Reshaping a minibinder against a Vibrionaceae orphan protein

An arginine on a target loop stood out at this site, offering a positive charge, hydrogen-bond donors and a long flank to lean on. The target, an orphan protein from Vibrionaceae, faced two helices of a 70-residue minibinder.

Target sequence: MGSAATVPEEMKLNVICRLEPGCLGPEGASKIDDFCQYILDEMNALNSGFISLAVVPRNDKSLPEMQFNMSGRKLTRDQAGKYLEKFDKSIDDFEGELEGKLEVLIDKFMGY

Starting binder: SPEEEESEAFFDFVLRLIEMFKRLVIRLAARGGSEEAERIIERMRELMRERVREFLEAEERRRAEEEANQ

The predicted pose of the binder on its target:
């Protein structure tokens, strides 16, 4: 039921993942924009009818690496977890999948 | 705090709508999928969108009234 897992945009969980430039080595600040563009297609695989994911550079150190919103309102990680449980997903599994994909993509981008 | 209580209330409201939507989808799937079932699902999405908008507008009205009474 692909359409059955689709909710209105106002009810989607918005996930913002901010990447530290240092994850791309000492010259990460000069590469991070290109990296975030490079990974778009792979990160789209984590989007769904109830999750909207954005992966962006963490240029402002006062902002968290993971942020959860709904209709422009900040949610706690616990609230995001409760939301994902309604769709039979674990927030720990989601974060683990995201981190795993990022590790692979960093290796490819850097030529390791 | 009042902002945290409003955000939690909004989130609880959305979760209740999602639970109702999931039950509807399960019932329609148990009867076999159809074009009619898909139209009903889409109508429910529109109703949920409308209810969320109404909820947010009602919060704004209450907030404006409270400020006016200060």
């Amino acid at each position: 039921m692909g359409s059955a897992a689709t909710v209105p945009e106002e009810m989607k969980l918005n996930v913002i993942c901010r990447l530290e430039p240092g994850c791309l080595g000492p010259e990460g600040a000069s590469k991070i924009d290109d990296f975030c563009q490079y990974i778009l297609d792979e990160m789209n695989a984590l989007n769904s009818g109830f999750i909207s994911l954005a992966v962006v550079p963490r240029n402002d150190k006062s902002l968290p690496e993971m942020q959860f919103n709904m209709s422009g309102r900040k949610l706690t990680r616990d609230q995001a977890g409760k939301y994902l449980e309604k769709f039979d997903k674990s927030i720990d599994d989601f974060e683990g999948e995201l981190e795993g994909k990022l590790e692979v993509l960093i290796d490819k981008f850097m030529g390791y | 705090s009042p902002e945290e209580e409003e955000s939690e209330a909004f989130f609880d409201f959305v979760l209740r709508l999602i639970e109702m939507f999931k039950r509807l989808v399960i019932r329609l799937a148990a009867r076999g999928g159809s074009e009619e079932a898909e139209r009903i699902i889409e109508r429910m999405r529109e109703l949920m969108r409308e209810r969320v908008r109404e909820f947010l507008e009602a919060e704004e009205r209450r907030r404006a009234e409270e400020e006016a009474n200060q």

All structures and changes in binding described here were computed, not measured. Each step applied several swaps to the template, meaning the best binder so far, and was judged against it. Swapped positions always belong to the binder.

1. With F10→L and E19→D, both in helix 1, interaction with the target was predicted to be favoured. F10 had rested against target M70, S71 and R73, whereas leucine met only R73. The shorter acid at 19 kept the salt bridge to target K86 and also nestled against that lysine, perhaps making a snugger pair. Neither swap could be credited alone, and both entered the template.

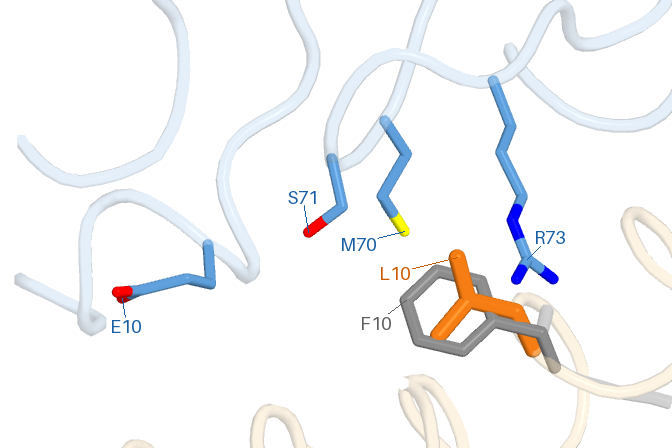
F10→L near target M70, S71 and R73, with the old side chain gray, the new one orange and target residues blue. Here and below, any dashes link polar atoms that lie close in one sampled model; the text goes by what most predictions agree on, which may be fewer bonds.

2. The forecast for E6→N, F11→L, D19→R and F21→R was much weaker binding. In helix 1, F11 had sat among target M70, L75, Q79, K82 and Y83, and leucine fell short of L75. N6 lost a backbone hydrogen bond to target R73, while R19 removed the acid paired with target K86. New hydrogen bonds from R21 to the target's N-terminal loop apparently could not compensate. The template stood.

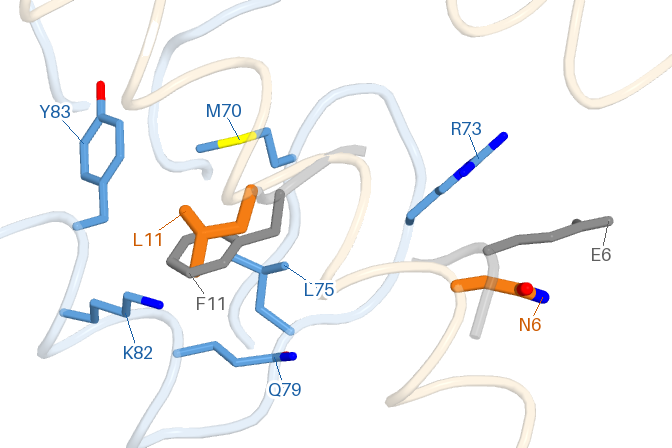
F11→L and E6→N with target M70, R73, L75, Q79, K82 and Y83.

3. Following S7→P, V14→A, F21→L and R45→I, the binder was predicted to bind far more weakly. Isoleucine could not reproduce the hydrogen bonds from R45, in helix 2, to the backbone of target S3 and T6. L21 let go of target V7, although A14 still touched target M11 and M70. Proline may also have disturbed helix 1. Nothing was kept.

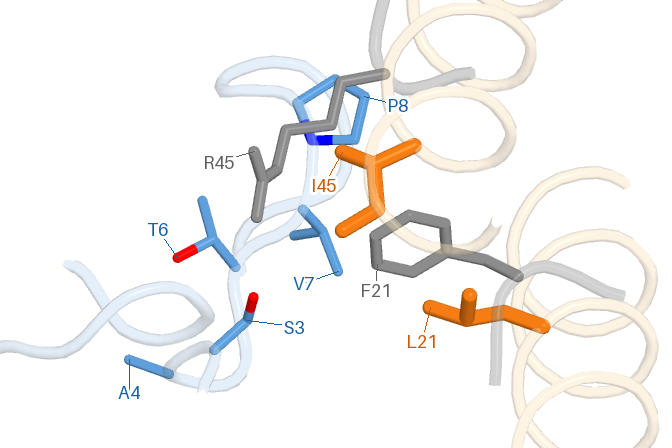
R45→I and F21→L beside target S3, A4, T6, V7 and P8.

4. The helix 2 swaps R49→A and L56→N were roughly neutral for predicted affinity. Alanine gave up a salt bridge to target E10 but stayed against target P8. Asparagine hydrogen-bonded to target S71 and R73, which leucine had only grazed. Gain and loss may have cancelled, and the template was unchanged.

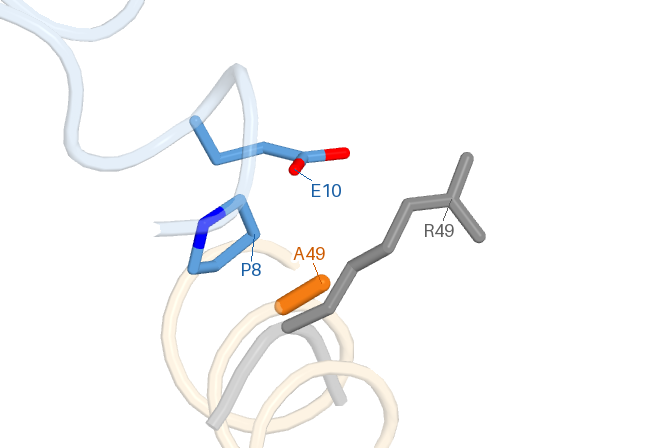
R49→A beside target P8 and E10.

5. Per the model, A9→E, F21→L and E59→L boosted affinity. Position 9 had no lasting contact either way, and position 21 moved from target V7 to A4. L59, in helix 2, surrendered a salt bridge to target R73, but binder E6 formed one instead. Binder I41 and R45 also settled against target S3 and P8, respectively. These exchanges offered no single clear cause. All three swaps were carried forward.

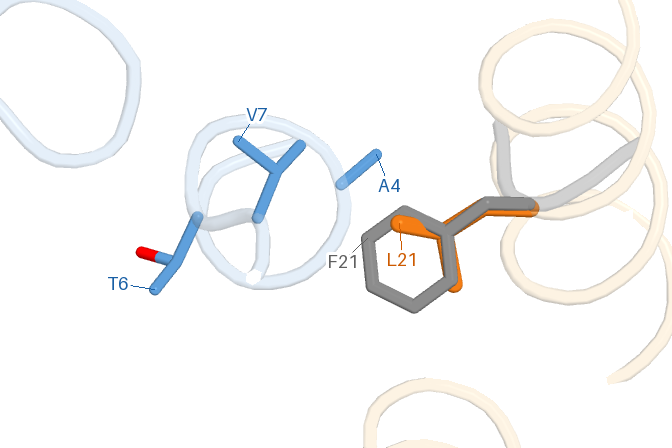
F21→L near target A4, T6 and V7.

6. When L10→H, L15→E, V25→Q and I41→S were applied, modelled binding went down sharply. E15, in helix 1, gained a salt bridge to target K86 but left the ring of target Y83, probably a poor trade for hydrophobic contact. Q25 and S41 withdrew from target S3, and binder R45 lost its hydrogen bonds to that loop. The set was discarded.

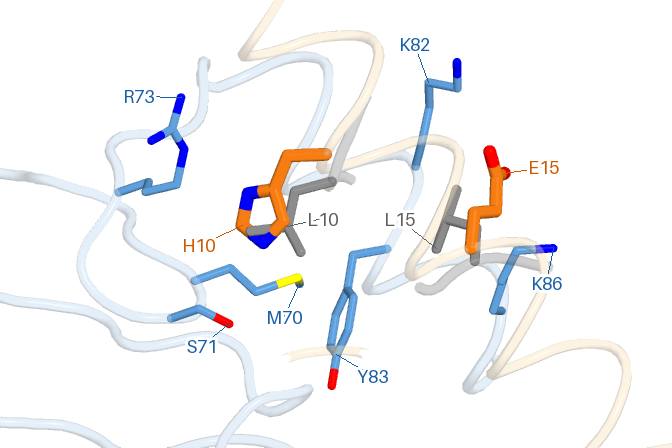
L10→H and L15→E with target M70, R73, Y83 and K86.

7. Under the variant carrying E8→Q, I26→A, R49→A and L56→N, the computed interaction was favoured. Q8, in helix 1, hydrogen-bonded to target Q79, while position 26 remained off the interface. N56 bonded to target S71, including its backbone, and to R73. A49 again lost target E10, but binder R53 now lay against it. Since the last two swaps had been neutral in step 4, the difference may have come from the other two or from the altered template. All four were adopted.

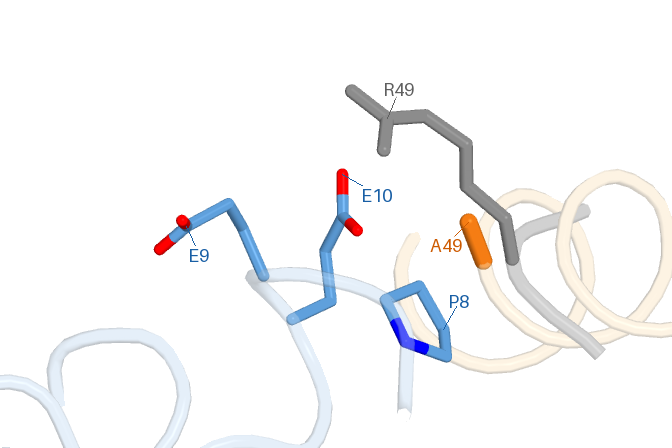
R49→A near target P8, E9 and E10.

8. The expectation for S7→D, F11→L, L17→I and A49→D was greatly weakened binding. No reliable bound arrangement emerged, so the new contacts were unknown. S7 had hydrogen-bonded to the backbone of target K74, and L17 had touched target M11. Shrinking F11 again was one plausible cause, and placing an acid at 49, near target E10, was another. The template stayed.

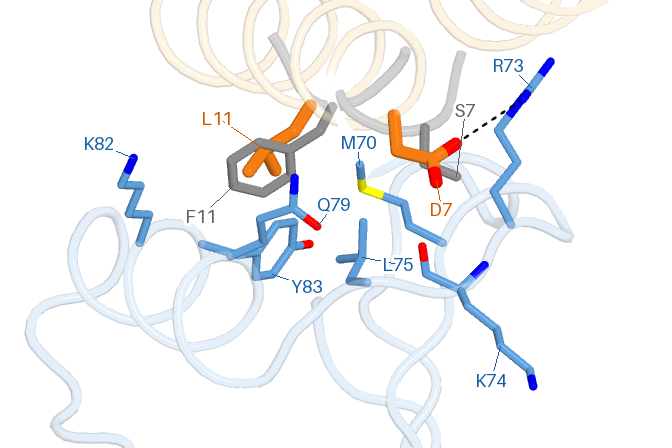
F11→L and S7→D with target M70, K74, L75, Q79 and Y83.

9. After Q8→G, L21→F and N56→D, the binder was expected to hold the target far more weakly. It could not be placed with confidence, leaving only chemical inference. Glycine had no side chain to reach target Q79 and might have loosened helix 1, while aspartate lacked the amide donor that likely served target S71. None of the swaps was retained.

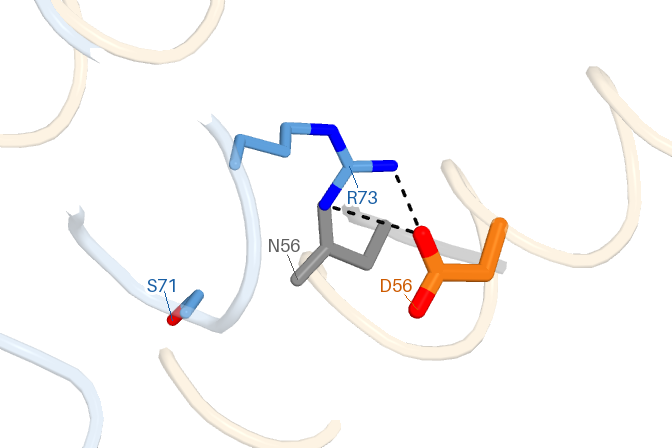
N56→D beside target S71 and R73.

10. The D19→Q, M48→Y and A49→I swaps greatly reduced predicted affinity. Q19 replaced the salt bridge to target K86 with a hydrogen bond. In helix 2, Y48 reached beyond target M11 to E10 and S71, and I49 left target P8. The whole binder shifted, possibly to accommodate the added bulk, and its E6, S7 and L10 lost contacts with the target loop around R73. The template was kept.

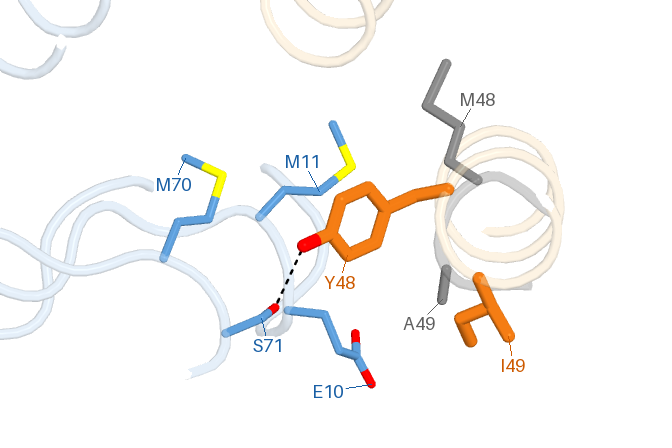
M48→Y and A49→I near target E10, M11, M70 and S71, with the old binder overlaid on the new pose.

11. According to the model, S7→W, L15→M and E38→G lowered affinity steeply. Tryptophan lay against target R73 and K74 but lacked the serine's hydrogen bond to the K74 backbone. M15 added target K82 as binder F11 lost it, and binder L10 left target M70, suggesting that helix 1 was crowded. E38 had merely brushed target M1. These swaps were dropped.

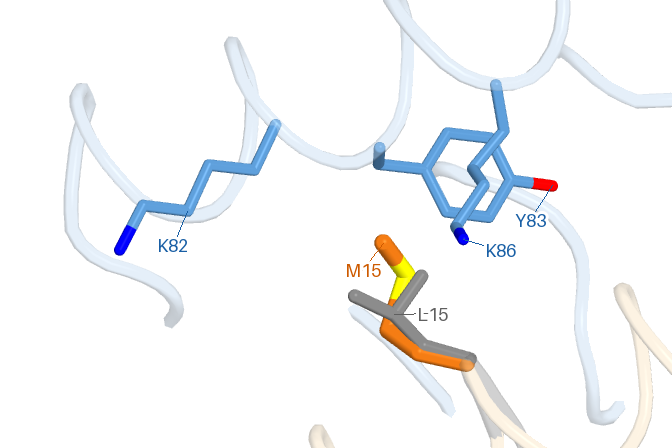
L15→M beside target K82, Y83 and K86.

12. Once R45→E and N56→H were introduced in helix 2, predicted binding went down. Glutamate stayed against target P8 but could not donate hydrogen bonds to the backbone of target S3 and T6. Histidine kept a bond to target R73 and lost those to S71. Both target loops thus seemed less well anchored, and the template remained.

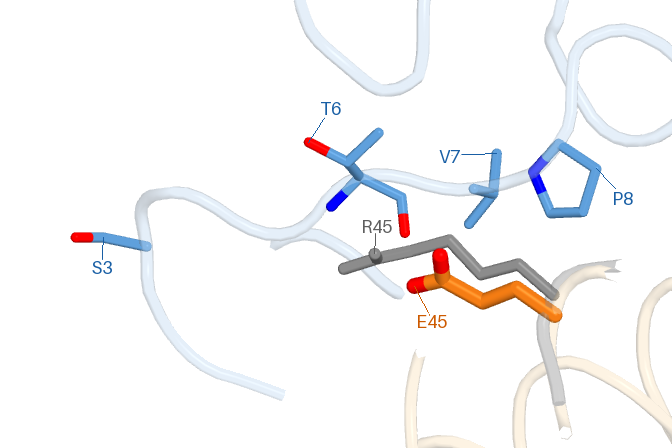
R45→E near target S3, T6, V7 and P8.

13. With Q8→E, L21→E, E38→S and L59→P, the modelled interaction was strongly disfavoured. Binder E8 lost the hydrogen bond to target Q79, and E21 met target M1 while S38 made no stable contact. P59 scarcely reached target R73 and, lacking a backbone NH, may have distorted helix 2. Binder R45 also lost its bond to target S3. Nothing was carried forward.

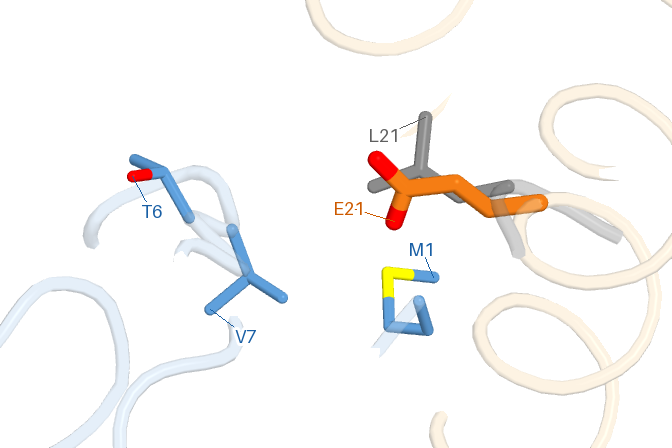
L21→E near target M1, T6 and V7.

14. The prediction for F11→W, R45→V, V52→I and L59→M was much weaker binding. No dependable complex was obtained, so contacts could not explain it. Tryptophan may have overfilled the space that F11 occupied between target M70, L75 and Y83, and valine could not supply the hydrogen bonds of R45. The template stood.

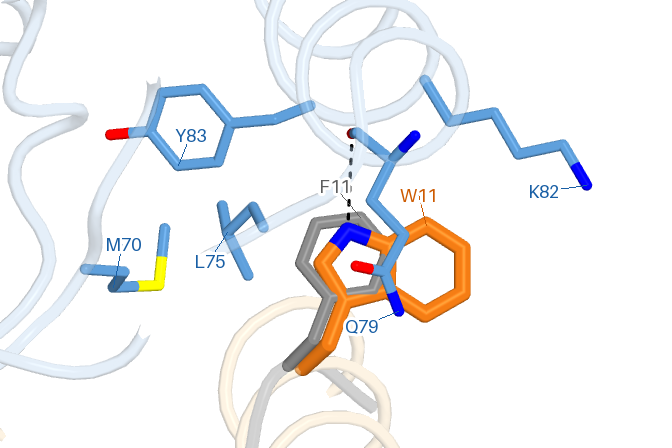
F11→W among target M70, L75, Q79, K82 and Y83.

15. Following K22→G, L59→M and R63→L, the binder was computed to bind more weakly. Glycine removed a hydrogen bond to the backbone of target K86 and perhaps made helix 1 floppier. M59 still leaned on target R73, and L63 took away a positive charge near that arginine, but any relief was apparently too small. The swaps were set aside.

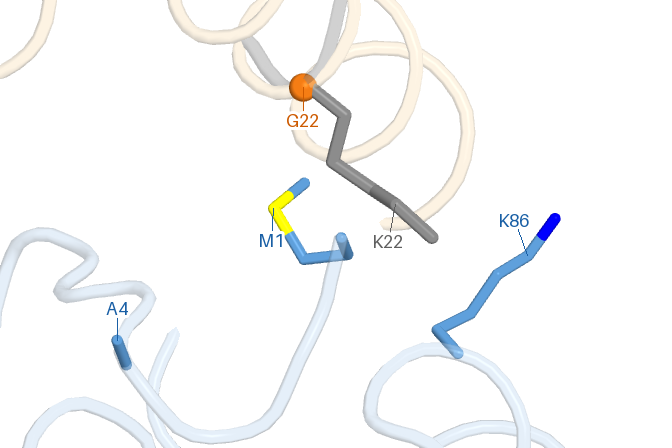
K22→G with target M1, A4 and K86.

16. The I18→M, R45→K, A49→M and N56→Q swaps reduced predicted affinity. M18, in helix 1, kept target Y83 and F87 and added V7, while M49 traded target P8 for E10. K45 and Q56 preserved their predecessors' hydrogen-bond partners, although K45 no longer lay against target T6 and binder L10 left target M70. Such modest changes did not clearly explain the decline, and the template was retained.

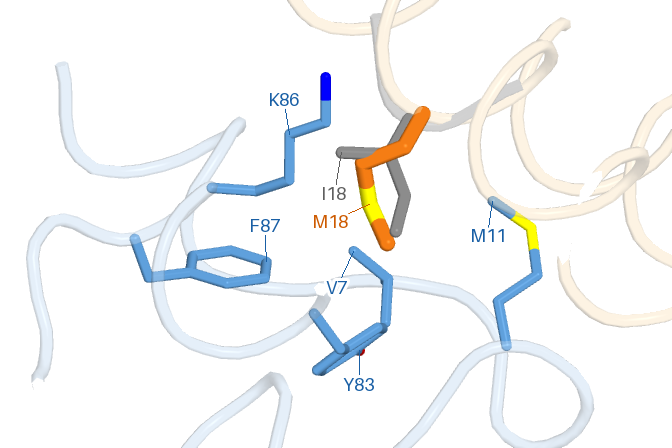
I18→M among target V7, M11, Y83 and F87.

The best design was the template from step 7, predicted to bind far better than the start. It carried E8→Q, A9→E, F10→L, E19→D, F21→L, I26→A, R49→A, L56→N and E59→L.

Final binder: SPEEEESQELFDFVLRLIDMLKRLVARLAARGGSEEAERIIERMRELMAERVREFNEALERRRAEEEANQ

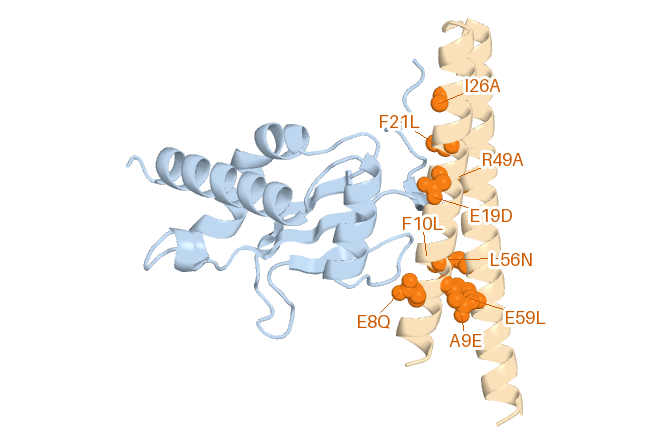
The final complex, with the target pale blue, the binder pale orange and side chains that differ from the start as orange spheres.

For this target, the predictions favoured a hydrophobic centre: binder F11 among target M70, L75 and Y83, binder L15 and I18 against target Y83, and binder V14, L17, M48 and V52 around target M11. At the rim, they favoured side chains able to donate hydrogen bonds to the target backbone, from binder S7 to K74, K22 to K86, R45 to S3 and T6, and N56 to S71. An amide at binder position 8 suited target Q79, and binder E6, D19 and R53 supplied opposite charges for target R73, K86 and E10, respectively.

Because swaps always came in groups, the warnings are inferences. The predictions favoured designs that avoided resizing F11, replacing R45, adding charge at 15, adding bulk at 7 or 48, or putting proline or glycine into the helices.